The target is a heme-binding protein from Acetobacteraceae. Its site spans helices, loops and a little strand, mixing leucine and methionine side chains with charged and polar groups. The binder is an 83-residue minibinder. All structures and binding effects here are computed, not measured.

Target sequence: MFLGTIFFPGLSQAGNSFSGNLSLNQARNLAQVAENRAASNHTAIVVTVVDASGQILLTERMPGAQLASLELSERKAISAIFYKRPSSAFETALAGGKMAVLALPHAMPAGGGVPIFRDGQLTGAIGVSGGNNTQDSDAANTAVNALKW

Starting binder: SPSPAEQREALYQIAMQMFKNLRLLALLVASEPGISDEEREAKKSVLRGALRPIKKLARATAATPEQKRAAERAIRTLERMLG

Structure prediction before any mutation:
């Protein structure tokens, strides 16, 4: 019955909490940093943080953020998960006349979605909506750049 | 490989997805705070420019009366939103 240490280390870690995903505590930190950045610009936002599978870890709405930003923040985060690039890249492409980006499933051509990598591996994404697209991207990037592993 | 009917259906579905994305962007542009009226109009103009060929695609590929009605509803909504 005994196969030594291989049984226990592998099995206890095989719960598929493999190291590629954000924790809820990291998601809270991301949201707080993004919200602080938006508040410094007098902007009320919604922040949605998703894991690498695109599942929501949290959504937070600052008082005064418009209700449409709930859906928009999620869509920006999902865009970043599916394409592993900022949603602003699609906004730039569309403004440059590349209308085919509108046919891409789950792409959101509006800044504010940013993928989160650890050692080159996608671990999640943040989506921000409520300011203008530049403010939303700035808040999202500020949060990701401050994230500690 | 897909038949001509399957290709037509796929192109129709692509057009309808593009309308869905245009609608979300139109909502975002309409509500975007902290931009000038000129900047808002410029963003709306980009979306209007994209709408024109997508209208043509949807109209050319909608095969059934139900698909034609859905495409025209989407077009009316977007034209209202984008002025």
């Amino acid at each position: 019955m005994f196969l030594g240490t291989i049984f226990f280390p592998g099995l206890s870690q095989a719960g598929n909490s493999f190291s590629g995903n954000l924790s809820l505590n990291q998601a809270r930190n991301l949201a707080q940093v993004a919200e602080n950045r938006a508040a410094s610009n007098h902007t009320a936002i919604v922040v949605t943080v998703v894991d690498a599978s695109g599942q929501i870890l949290l959504t937070e709405r600052m008082p005064g953020a418009q209700l449409a930003s709930l859906e928009l923040s999620e869509r920006k985060a999902i865009s970043a998960i599916f394409y592993k690039r900022p949603s602003s890249a699609f906004e730039t492409a569309l403004a440059g006349g590349k209308m085919a980006v509108l046919a891409l499933p789950h792409a959101m051509p509006a800044g504010g979605g940013v993928p989160i990598f650890r050692d080159g591996q996608l671990t999640g994404a943040i989506g921000v909506s409520g300011g203008n697209n530049t403010q939303d991207s700035d808040a999202a990037n500020t949060a990701v750049n401050a994230l500690k592993w | 490989s897909p038949s001509p009917a399957e290709q037509r259906e796929a192109l129709y579905q692509i057009a309808m997805q593009m309308f869905k994305n245009l609608r979300l962007l139109a909502l975002l542009v309409a509500s975007e705070p902290g931009i000038s009226d000129e900047e808002r109009e410029a963003k709306k103009s980009v979306l209007r420019g994209a709408l024109r060929p997508i209208k043509k695609l949807a109209r050319a590929t909608a095969a059934t009366p139900e698909q034609k009605r859905a495409a025209e509803r989407a077009i009316r909504t977007l034209e209202r939103m984008l002025g």

Each trial modifies the running best, initially this starting binder, and its substitutions carry forward only if predicted binding improves.

Is binding worse or better with tryptophan in place of Met18 and methionine in place of Leu28? Far worse, the prediction says. Both sit in the binder's first helix. Trp18 keeps the contacts with target Leu102 and Ala103 and adds a hydrogen bond to the Leu102 backbone, while Met28 touches target Ala110 as well as Leu72. Binder Pro53, however, leaves target Met99, so the new side chains may shift how the binder sits.

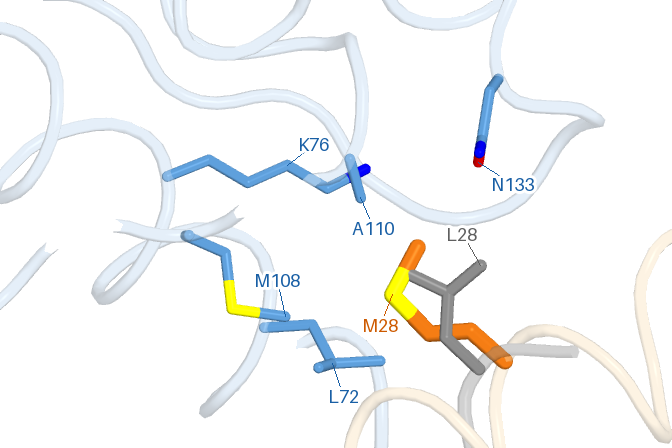
Methionine in place of Leu28 near target Leu72 and Ala110, with the old side chain gray, the new one orange and target residues blue. In every panel, a dashed line is a polar contact in that particular model; the text follows the consensus of the predictions, so the two can differ.

How does a variant with asparagine in place of Lys43 and phenylalanine in place of Leu47 bind? It is predicted to bind more weakly than the running best. These second-helix positions give up faint contacts with target Glu91, Asn133 and Leu94. Binder Gln17 gains contacts, but Val46 and Pro53 lose theirs, suggesting that the second helix pulls away.

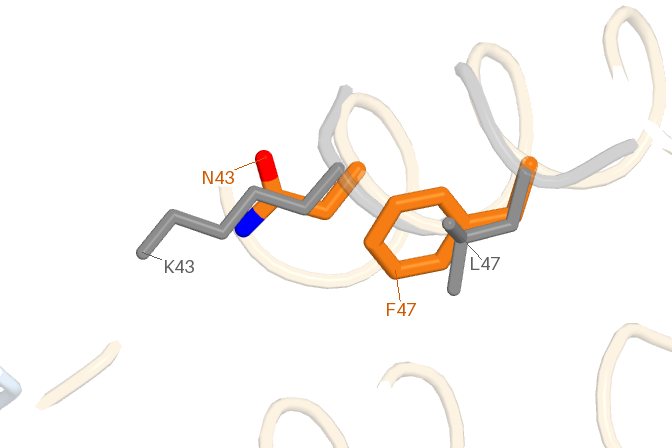
Asparagine in place of Lys43 and phenylalanine in place of Leu47, with the old binder overlaid on the new pose and no target residue near enough to draw.

What happens to affinity with tyrosine in place of Met18 and methionine in place of Leu25? Predicted affinity decreases. Tyr18 still lies against target Leu102 and Ala103, and Met25 reaches target Met108 in addition to Pro109. Binder Pro53 again parts from target Met99, though the mixed gains and losses offer no clear explanation.

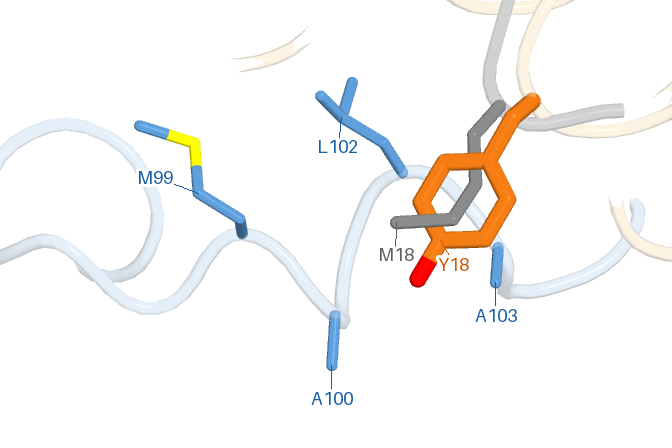
Tyrosine in place of Met18, beside target Met99, Leu102 and Ala103.

Are leucine in place of Ile14 and isoleucine in place of Glu32 likely to make the binder stickier? No, it is predicted to be less sticky. Leu14 rests more firmly on target Ala103, but in the binder's loop, Ile32 cannot reproduce glutamate's hydrogen bond to the backbone of target Asn133. That loss may outweigh the added packing.

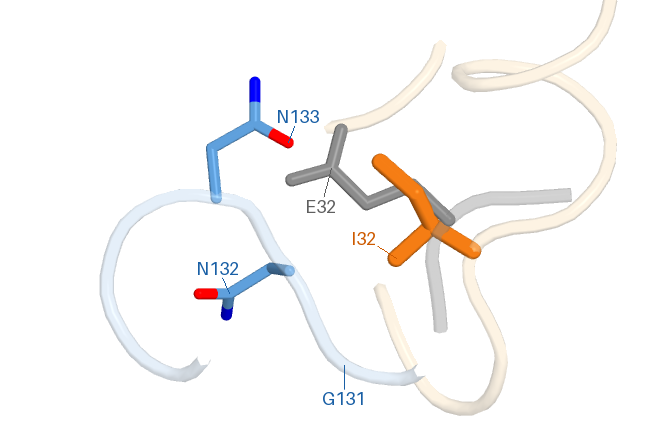
Isoleucine in place of Glu32, beside target Asn132 and Asn133.

Is binding worse or better with asparagine in place of Leu28 and valine in place of Pro53? Predicted binding is better, and this becomes the running best. Asn28 keeps leucine's contact with target Leu72, adds Met108 and hydrogen-bonds to Asn133, so a small amide seems to suit this partly polar spot. Binder Asn21 also gains a hydrogen bond to the backbone of target Leu104. Val53 lacks proline's contact with target Met99, but removing a proline may steady the second helix. Either substitution could be responsible.

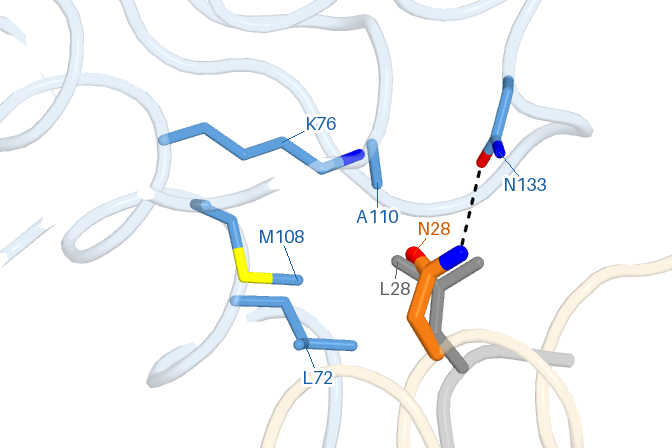
Asparagine in place of Leu28, among target Leu72, Met108 and Asn133.

How does a variant with alanine in place of both Asn28 and Gly83 bind? In the model, it binds about as the running best does. Ala28 touches target Leu72 but loses Met108 and the hydrogen bond to Asn133, while position 83 stays off the interface. That hydrogen bond therefore appears dispensable.

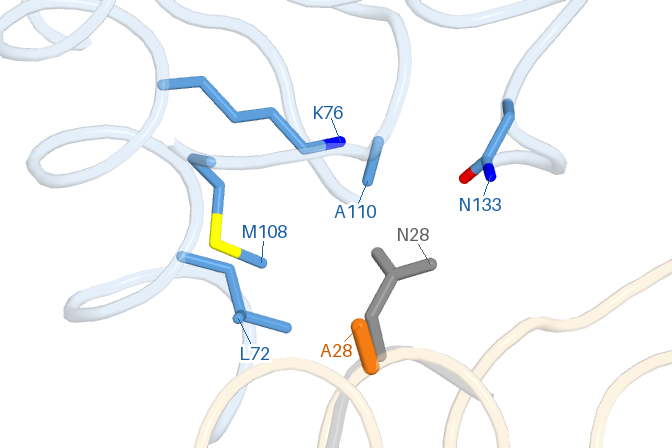
Alanine in place of Asn28, among target Leu72, Met108 and Asn133.

What do asparagine in place of Ser31 and glutamine in place of Glu32 do to affinity? Computed affinity decreases. Asn31 rests against target Gln66 without the backbone hydrogen bond that Ser31 makes, and Gln32 bonds to target Asn133 but no longer to its backbone. Polarity alone may not suffice if the geometry changes.

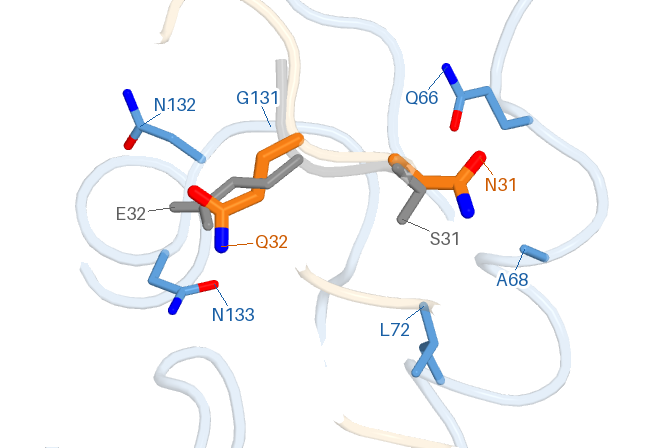
Asparagine in place of Ser31 and glutamine in place of Glu32, near target Gln66, Asn132 and Asn133.

Are aspartate in place of Asn28 and tyrosine in place of Glu32 likely to make the binder stickier? No, it is expected to be far less sticky. Asp28 forms a salt bridge with target Lys76, but leaves Met108 and brings its negative charge near target Asp136, which may repel it. Tyr32 adds packing against target Asn133, while binder Ser31 loses its bond to target Gln66.

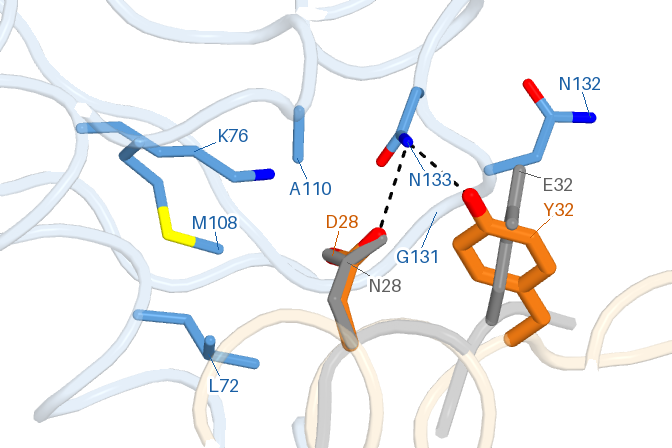
Aspartate in place of Asn28 and tyrosine in place of Glu32, near target Lys76, Met108 and Asn133.

Is binding worse or better with arginine in place of Ala10, proline in place of Lys20 and valine in place of Leu24? Neither; predicted binding is about unchanged. Arg10 makes no lasting contact, and Pro20 only grazes target Arg75. Val24 loses target Glu71 but keeps Arg75 and Met108, which is apparently enough.

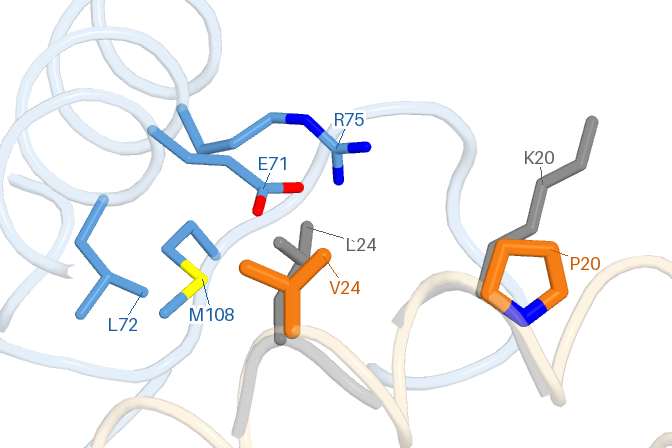
Valine in place of Leu24 and proline in place of Lys20, near target Glu71, Arg75 and Met108.

How does a variant with alanine in place of Ile14 and glutamate in place of Asp37 bind? Its modelled binding is weaker than that of the running best. Ala14 loses a light touch on target Ala103, and position 37 remains off the interface. Binder Asn21 and Pro33 lose packing against target Leu102 and Gly130, respectively, so the cost may be indirect.

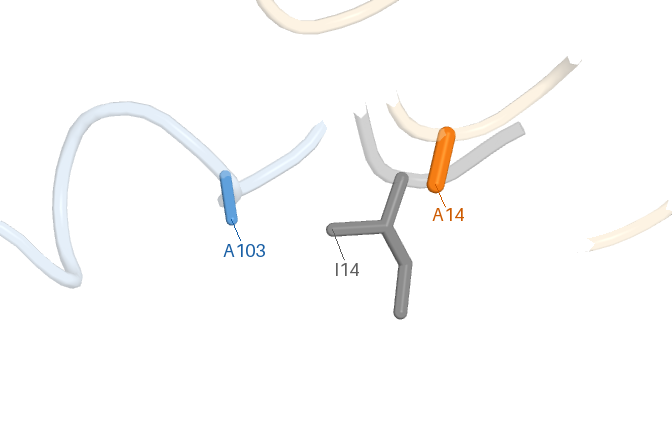
Alanine in place of Ile14, near target Ala103.

How is affinity affected by threonine in place of Gln17, histidine in place of Asn28 and lysine in place of Gly49? Predicted affinity increases, and all three enter the running best. His28 keeps asparagine's contacts, including the hydrogen bond to target Asn133, and also reaches Ala110. Thr17 gives up target Ala103 and Pro105, while Lys49 brushes target Met99. Binder Pro33, Gly34 and Ile35 now engage target Asn132, which may help, though no single substitution can be credited.

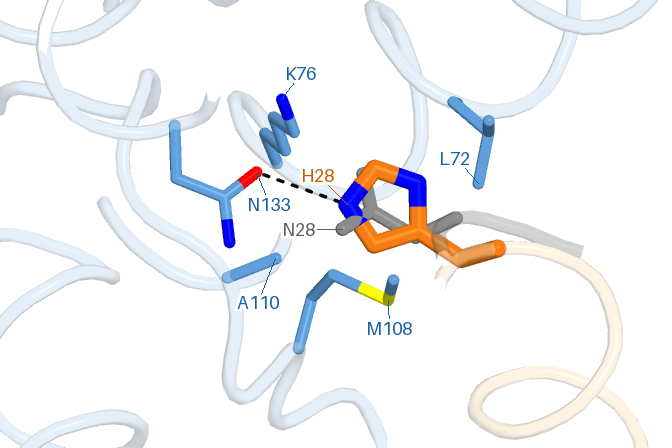
Histidine in place of Asn28, among target Leu72, Met108, Ala110 and Asn133.

Are glutamate in place of Met18 and phenylalanine in place of Leu25 likely to make the binder stickier? No, the prediction is for a far less sticky binder. Glu18 sets a charge against nonpolar target Leu102 and Ala103, probably an unfavorable exchange for methionine. Phe25 touches target Leu102 and Met108 as well as Pro109, but its ring may crowd them.

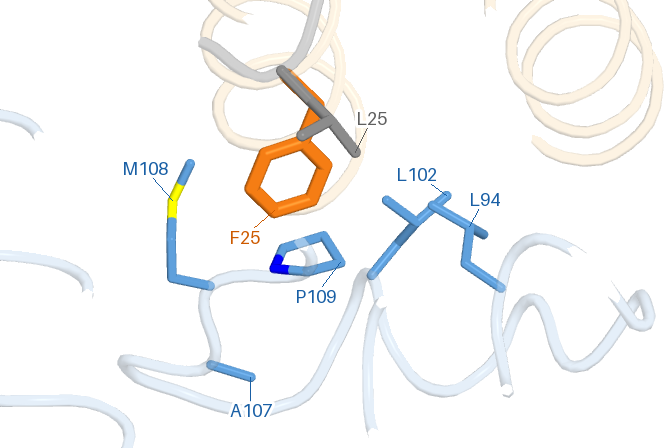
Phenylalanine in place of Leu25, beside target Leu102, Met108 and Pro109.

Is binding worse or better with threonine in place of Ser31 and histidine in place of Gly34? Neither; computed binding stays about the same. The backbone hydrogen bonds to target Gln66 and Asn132 both survive, and a new contact between His34 and target Gln135 brings no evident benefit.

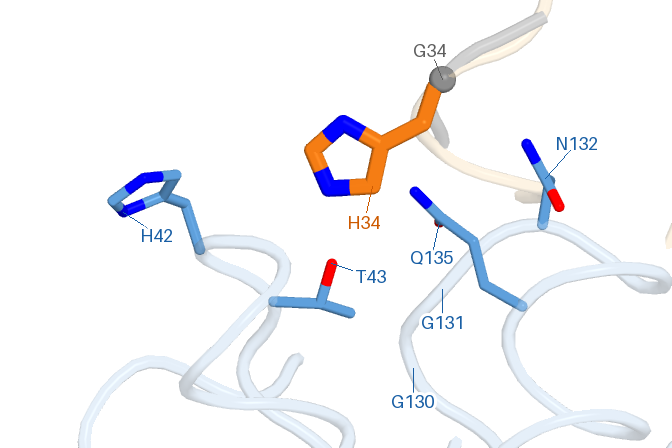
Histidine in place of Gly34, near target Asn132 and Gln135.

How does a variant with asparagine in place of His28 and tyrosine in place of Ala50 bind? It is predicted to bind more tightly and becomes the running best. Where alanine touches only target Met99, Tyr50 spreads from the second helix across target Leu94, Met99 and Leu102. Asn28 gives up target Ala110, and the binder's loop loses hydrogen bonds to target Asn132 and Asn133. Covering the hydrophobic patch plausibly outweighs these losses, although tyrosine is not tested alone.

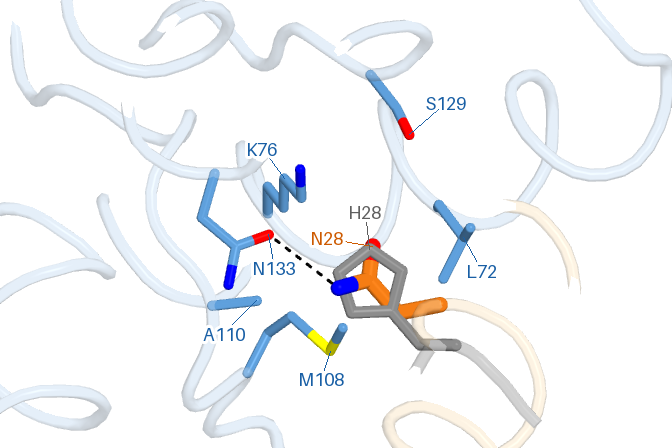
Asparagine in place of His28, among target Leu72, Met108, Ala110 and Asn133.

What happens to affinity with aspartate in place of Asn21 and phenylalanine in place of Asn28? Predicted affinity falls sharply. Asp21 loses the hydrogen bonds to the backbone of target Leu102 and Leu104, probably because it lacks asparagine's amide donor. Phe28 packs against target Leu72, Ala110 and Asn133 but cannot hydrogen-bond, and may be too bulky.

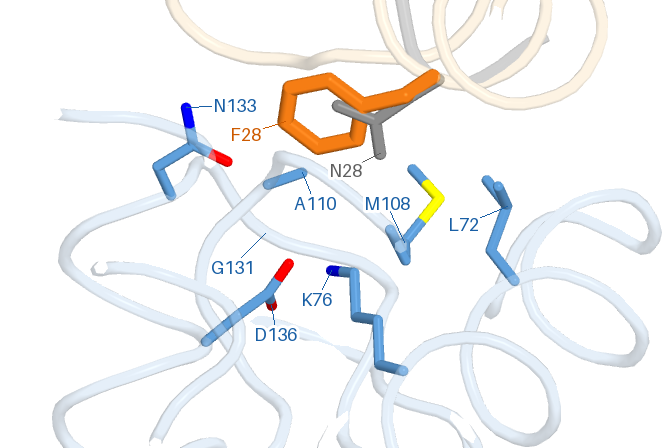
Phenylalanine in place of Asn28, among target Leu72, Ala110 and Asn133.

Are lysine in place of Leu25 and leucine in place of Val53 likely to make the binder stickier? No, stickiness is expected to be about unchanged. Lys25 keeps target Pro109, bonds to its backbone and forms a salt bridge with target Glu91, gains that may merely repay the cost of partly burying a charge. Leu53 touches target Met99, as valine does in the running best.

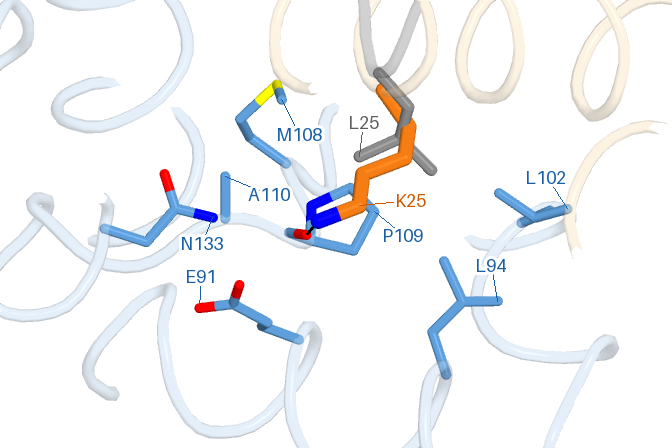
Lysine in place of Leu25, near target Glu91, Leu94 and Pro109.

Is binding worse or better with isoleucine in place of Met18 and leucine in place of Ser31? Worse, according to the prediction. The shorter, branched Ile18 keeps target Leu102 and Ala103 but misses Met99. Leu31 trades the backbone hydrogen bond to target Gln66 for packing against Gln66 and Ala68. Either loss could matter.

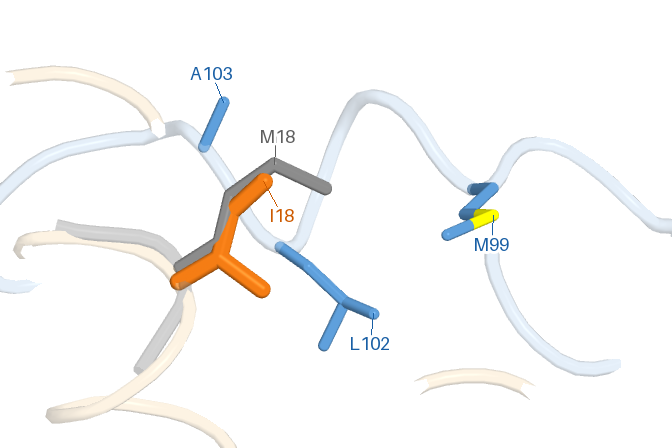
Isoleucine in place of Met18, beside target Met99, Leu102 and Ala103.

How does a variant with tyrosine in place of Leu24 and leucine in place of Glu32 bind? It is predicted to bind much as the running best does. Tyr24 keeps target Glu71, Arg75 and Met108, and Leu32 keeps target Asn132. Binder Glu32 already lacks its hydrogen bond here, which may explain why a nonpolar replacement is tolerated.

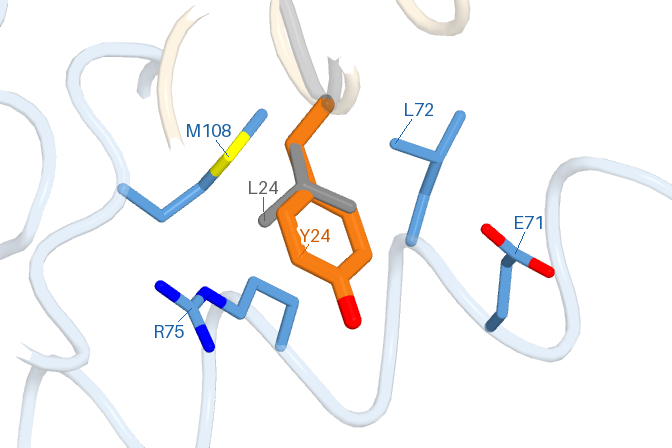
Tyrosine in place of Leu24, near target Glu71, Arg75 and Met108.

The best design overall has threonine in place of Gln17, asparagine in place of Leu28, lysine in place of Gly49, tyrosine in place of Ala50 and valine in place of Pro53. It is predicted to bind far better than the start, with a confidently modelled interface.

Final binder: SPSPAEQREALYQIAMTMFKNLRLLALNVASEPGISDEEREAKKSVLRKYLRVIKKLARATAATPEQKRAAERAIRTLERMLG

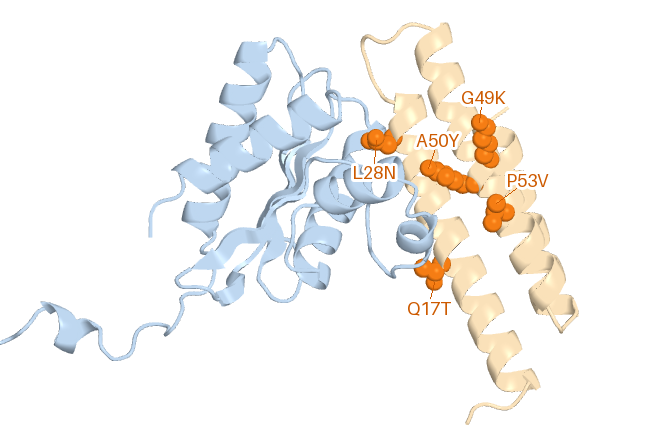
The whole final complex, with the target pale blue, the binder pale orange and side chains that differ from the start as orange spheres.

Against this target, the predictions favor covering its Leu94, Met99, Leu102 and Ala103 patch with a flexible methionine at binder position 18 and an aromatic tyrosine at 50, supported by nonpolar residues at 53 and 54. They favor asparagine at 21 to bond with the target backbone, and asparagine or histidine at 28 between target Leu72 and Asn133, although alanine is tolerated there. Serine or threonine at 31 preserves the backbone bond to target Gln66, while 24 accepts several sizes and 25 accepts leucine or lysine.

Because substitutions come in groups, the warnings are inferences. The predictions argue against aromatic, branched or acidic replacements for binder Met18, aspartate at 21 or 28, large nonpolar side chains at 28, and asparagine or leucine at 31.